The target is TrpR like protein, YerC/YecD, from the Patescibacteria group.

Target sequence: MQVSKKNVNKQVEKRIFKSLYQVLADLKKPEEVKKFLDDVLSKTEKTVLAKRLGIAWYLNKKRSYDVIRQDLKVSSATIATVQSWLDKGGEGLNSAIKAIEADEWAGEMAAKVKKSVKQIFKK

Starting minibinder sequence: PSEEEQLRNRRFARYFAEISRDTAEETRRRNPGLKGELDRVDAALERAGEDLDLVMAAHRVAISLALQ

The predicted pose of the binder on its target:
Amino acid sequence: MQVSKKNVNKQVEKRIFKSLYQVLADLKKPEEVKKFLDDVLSKTEKTVLAKRLGIAWYLNKKRSYDVIRQDLKVSSATIATVQSWLDKGGEGLNSAIKAIEADEWAGEMAAKVKKSVKQIFKK
Amino acid sequence: PSEEEQLRNRRFARYFAEISRDTAEETRRRNPGLKGELDRVDAALERAGEDLDLVMAAHRVAISLALQ
């Protein structure tokens, strides 16, 4: 990350981070989050975030480094970095993984419901 | 319910509500006479938010109307 070596005023610094976290918490829909991130991050920065989450997800599924490298086009060094974060507690990543698991489960159940509903409308 | 179960239920409610809106839209297209009842289903889905029990209640009404 490229940030100035000069420190932001400590009170201003606290406020901008607090605002960032609060805004992210208040954006309830994926579309709103996408619009915000599109406005404030480059494509490269968003890709880094998405790949880090993807690596954590693959590691949670016990996928090999080879599979992760091939599927996500990342280095072993990057994978080891994410693994290190998970080893050090990784509470934010673990919460994100649980959210992904919940969404996958919900999507699978919803697909079964959608299939049943479509039968009602068949001729 | 556990926090994990609550999270799963909220996610399912979101998907389930989408299916219910699609059902209501298709039913409205096929039976314009049910517009009033289907508008009430849409309003119920809006009020339900991510409450799975409320979404499922609205969904049952949407299905009942679709079967007419």

All structures and binding effects described here are predicted by computation rather than measured in a laboratory.

## Trial 1: R30Q and L67M

Which direction does predicted binding move with the binder edits R30Q and L67M?

Prediction: Sharply downward. In the starting design, R30 lies against target F121 and hydrogen-bonds to its backbone, while L67 contacts target I120. The variant cannot be placed reliably on the target, so its contacts are unknown, and neither edit can be blamed alone. The starting design remains the baseline.

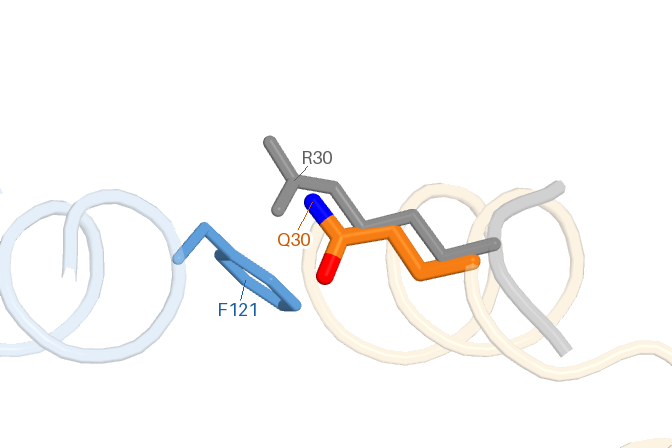
R30Q beside target F121, with the old side chain in gray, the new one in orange and the target in blue. These views use one predicted model apiece and draw its polar contacts as dashes; the discussion ignores those that don't recur across predictions.

## Trial 2: F16L

How does F16L change modelled binding?

Prediction: It boosts binding greatly. In the binder's first helix, F16 rests against target V113, which the smaller leucine only grazes. Reduced contact does not explain the gain, though leucine may let the helix settle more comfortably than a rigid ring does. F16L joins the baseline.

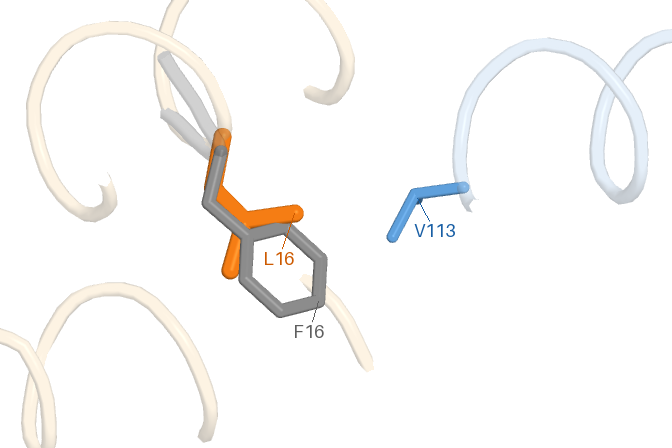
F16L beside target V113.

## Trial 3: Y15K and E26R

How is computed binding affected by Y15K and E26R?

Prediction: Negatively. Lysine replaces tyrosine's hydrogen bond to target D103 with a salt bridge and still meets target A106, G107 and A110. Binder position 26 stays against target F121. Elsewhere, binder T23 leaves target V117, A66 leaves target F121, and R30 loses its hydrogen bond. These losses may outweigh the new charge pairing, and neither edit is kept.

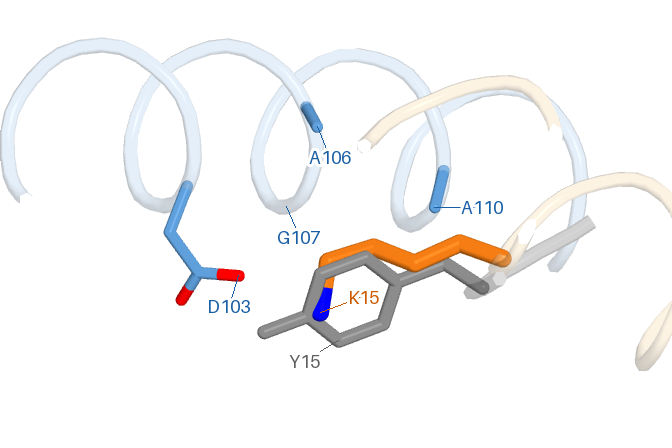
Y15K with target D103, A106, G107 and A110.

## Trial 4: F12V and T27L

Which is expected to bind more tightly, the variant with F12V and T27L or the baseline?

Prediction: The baseline, by far. F12 spans target W105, A106, M109, A110 and V113, whereas valine reaches only W105 and A106. L27 leans on target F121, which threonine only brushed. Lost hydrophobic coverage at position 12 is a plausible cause, though the pair does not isolate it. Both edits are dropped.

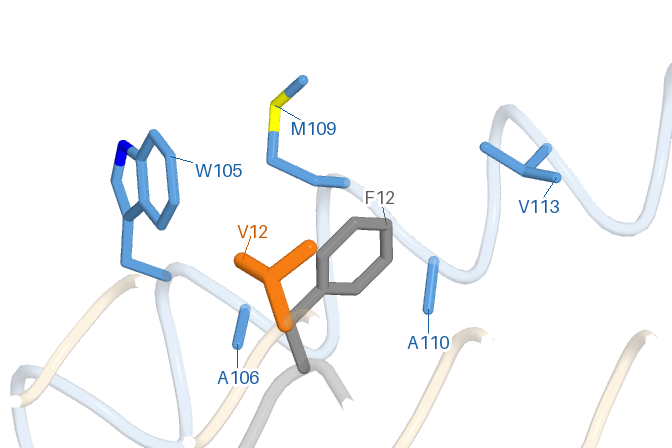
F12V with target W105, A106, M109, A110 and V113.

## Trial 5: L38A and V61T

What do L38A and V61T do to the predicted strength of the complex?

Prediction: Nothing notable. These positions, in the binder's second and third helices, make no lasting target contact before or after editing. The baseline stands.

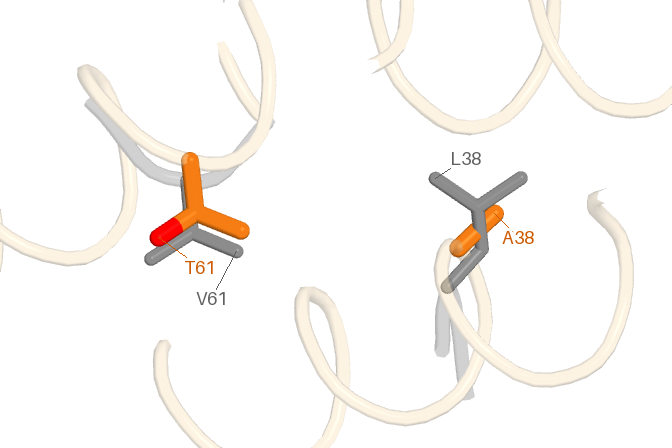
L38A and V61T, with no target residue near enough to draw.

## Trial 6: L7V

Which way does modelled binding move with L7V?

Prediction: Downward. Early in the first helix, L7 contacts target A99 and A102, while valine only skims A102. The shorter side chain probably lacks the reach to cover these small nonpolar residues, so leucine stays.

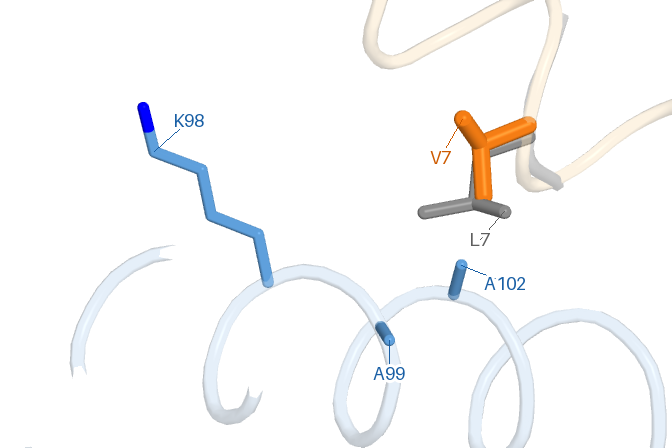
L7V with target K98, A99 and A102.

## Trial 7: R11A and E50D

How do R11A and E50D change computed binding?

Prediction: They improve it. R11 presses against target A102 and D103, whereas alanine only lightly touches these and A106. Binder L7 gains contact with target K98 and loses A102. Position 50, in a binder loop, has no steady target contact either way. Relief of crowding at position 11 may be the reason, but neither edit is tested alone. Both join F16L in the baseline.

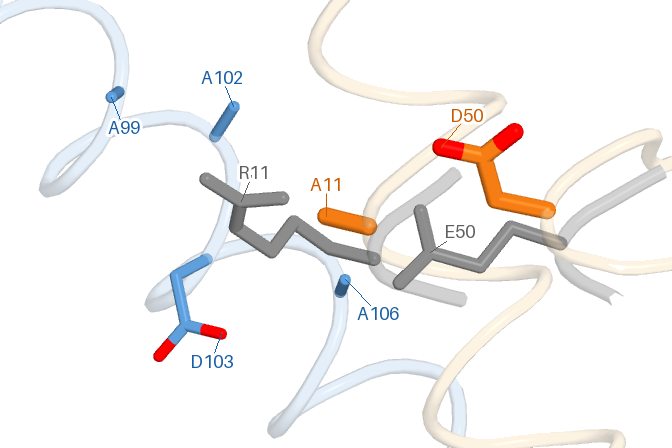
R11A and E50D, with target A99, A102, D103 and A106.

## Trial 8: R8M and I19Q

How is predicted binding affected by R8M and I19Q?

Prediction: Very negatively. Methionine keeps arginine's contacts with target A102 and W105. I19 sits against target A110, V113 and K114; glutamine hydrogen-bonds to the backbone of A110 and K114 but loses V113, as does binder F12. A polar amide may suit this largely nonpolar patch poorly, although R8M could contribute too. Neither edit is kept.

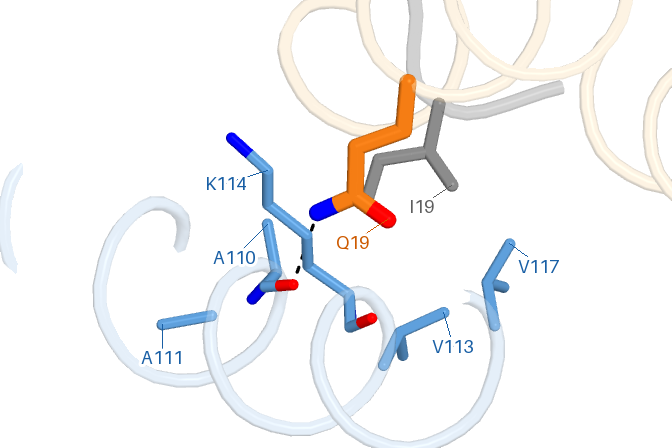
I19Q with target A110, A111, V113, K114 and V117.

## Trial 9: F12Q

Which is expected to bind more tightly, the F12Q variant or the baseline?

Prediction: The baseline. Its F12 covers target M109, A110 and V113, while glutamine contacts only W105. Binder L7 gains target A99, and binder R14 forms a salt bridge with target D103, but these apparently cannot make up for the hydrophobic ring. F12 stays.

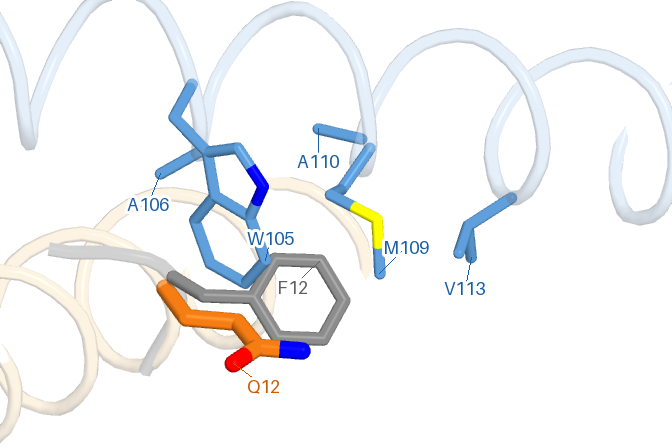
F12Q with target W105, A106, M109, A110 and V113.

## Trial 10: Y15K and E26R

What do Y15K and E26R do to the modelled strength of the complex, now that the baseline includes R11A and E50D?

Prediction: They weaken it. K15 again forms a salt bridge with target D103, and R26 keeps contact with target F121. Binder A11 gains target A102, but F12 loses target A110, T23 loses target V117, and R30's hydrogen bond disappears. The recurring losses at T23 and R30 suggest that the pair unsettles that end of the helix. Both edits are dropped.

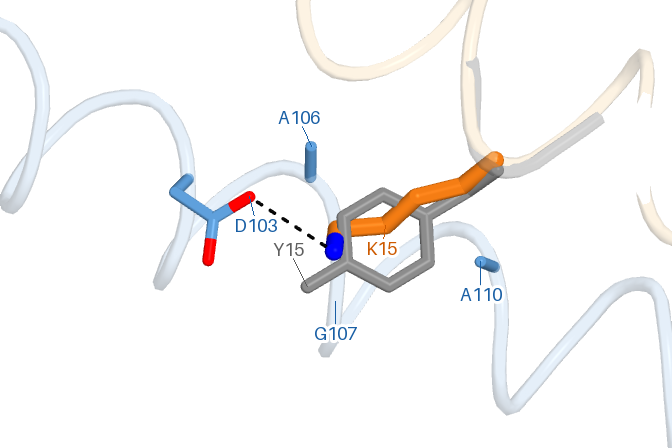
Y15K with target D103, A106, G107 and A110.

## Trial 11: F12Y

Which direction does computed binding move with F12Y?

Prediction: It stays about flat. Tyrosine retains target M109 and A110 and trades V113 for W105. Set beside the valine and glutamine variants, this suggests that a large aromatic ring is what matters here. The baseline keeps F12.

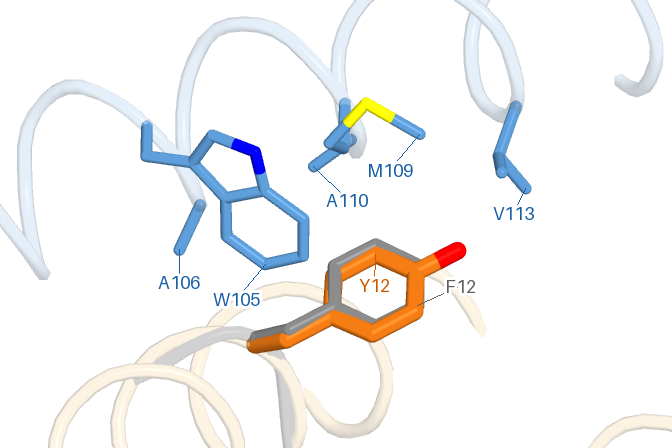
F12Y with target W105, A106, M109, A110 and V113.

## Trial 12: E3K

How does E3K change predicted binding?

Prediction: It leaves binding much as it is. E3 only grazes target K98, and lysine makes no lasting target contact. The position seems too peripheral for a charge reversal to matter, and the edit is not kept.

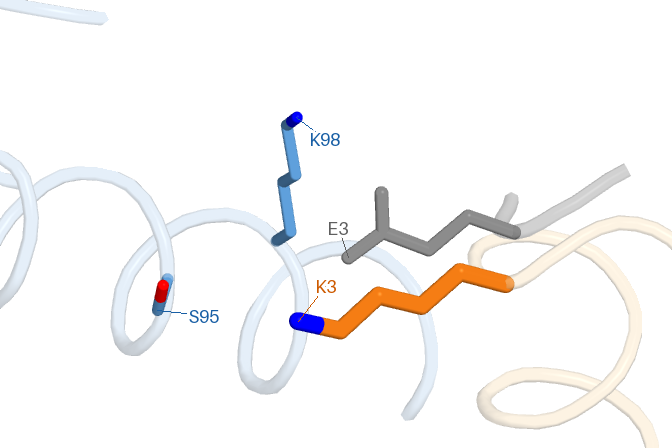
E3K with target S95 and K98.

## Trial 13: A66V and L67Y

How is modelled binding affected by A66V and L67Y?

Prediction: Hardly at all. In the third helix, valine keeps alanine's contact with target F121 and adds I120, while tyrosine meets target I120 as leucine did. Extra bulk here appears tolerated without being useful, and the baseline is unchanged.

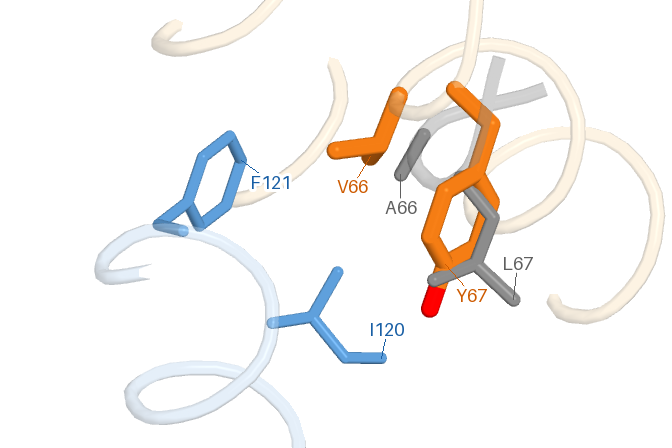
A66V and L67Y with target I120 and F121.

## Trial 14: R8E and I63F

Which is expected to bind more tightly, the variant with R8E and I63F or the baseline?

Prediction: The baseline, by a wide margin. Its R8 lies along target A102 and W105, and its I63 meets target I120. The variant has no dependable modelled position, so contacts cannot explain the drop. Glutamate might be repelled by nearby acidic target residues, or phenylalanine might crowd target I120. Neither edit is kept.

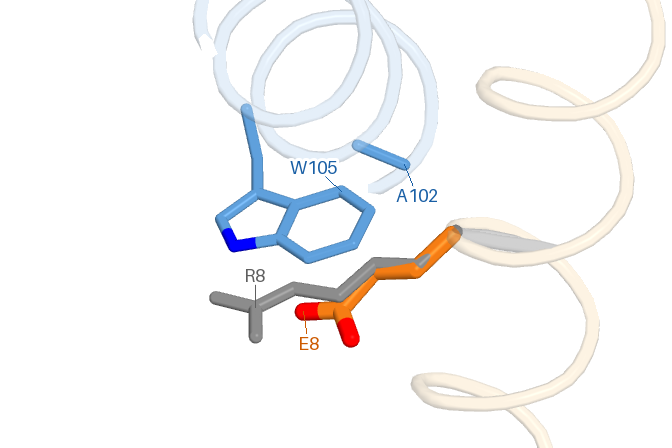
R8E with target A102 and W105, the variant overlaid on the baseline's pose.

## Trial 15: R30W

What does R30W do to the computed strength of the complex?

Prediction: Nothing notable. Tryptophan gives up the hydrogen bond to the backbone of target F121 but still rests against that residue, and binder A66 gains target I120. The bond seems dispensable when a large side chain preserves the packing. R30 stays.

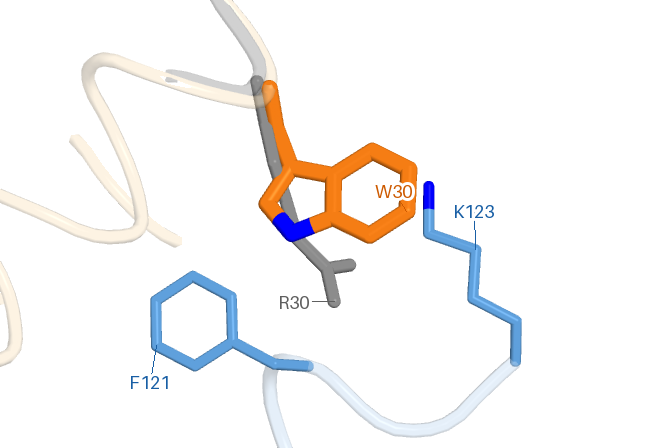
R30W with target F121 and K123.

## Trial 16: A11W

Which way does predicted binding move with A11W?

Prediction: Steeply downward. Tryptophan presses on target A102 and D103, which alanine only brushes. Binder L7 loses target K98, and binder E4 comes close to the like-charged target E101. As with arginine, bulk at position 11 may keep the helix from seating well. A11 stays.

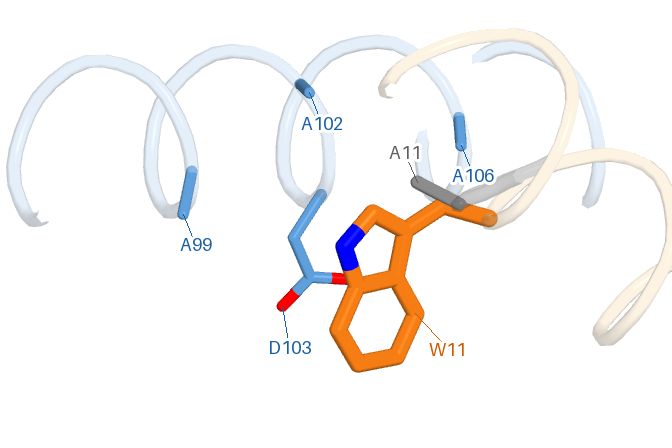
A11W with target A99, A102, D103 and A106.

## What the predictions favor

The best design overall carries F16L, R11A and E50D. It is predicted to bind far better than the start, with a confidently modelled interface.

Final sequence: PSEEEQLRNRAFARYLAEISRDTAEETRRRNPGLKGELDRVDAALERAGDDLDLVMAAHRVAISLALQ

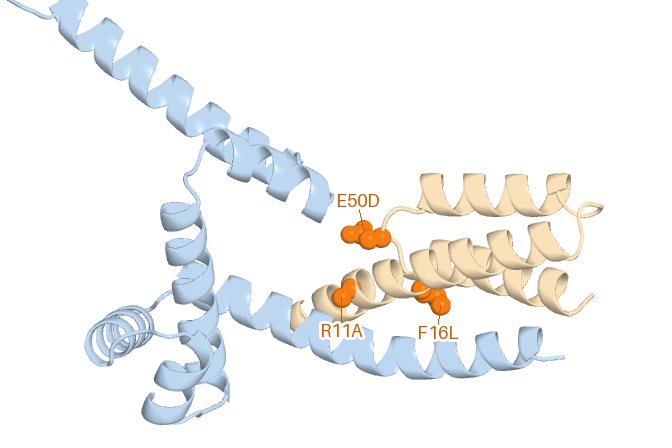
The final complex, with the target in pale blue, the binder in pale orange and the side chains changed by F16L, R11A and E50D as orange spheres.

The predictions favor a binder whose first helix covers the target's largely nonpolar helical surface from K98 to F121. At the center, they favor an aromatic ring at binder position 12 against target M109 and A110. Paired edits also point toward keeping Y15, which hydrogen-bonds to target D103, and hydrophobic I19 against target V113. Leucine is preferred to valine at position 7 and to phenylalanine at 16, while position 11 appears best kept small.

Toward the ends, binder R8 covers target A102 and W105, and binder T23, E26, R30, I63, A66 and L67 surround target I120 and F121. Tryptophan is tolerated at 30, as is added bulk at 66 and 67.

The predictions argue against tryptophan at 11, glutamine at 12, and the pairs R30Q/L67M, Y15K/E26R, F12V/T27L, R8M/I19Q and R8E/I63F. Across these variants, new hydrogen bonds and salt bridges bring no predicted gain when existing nonpolar packing is lost along the way.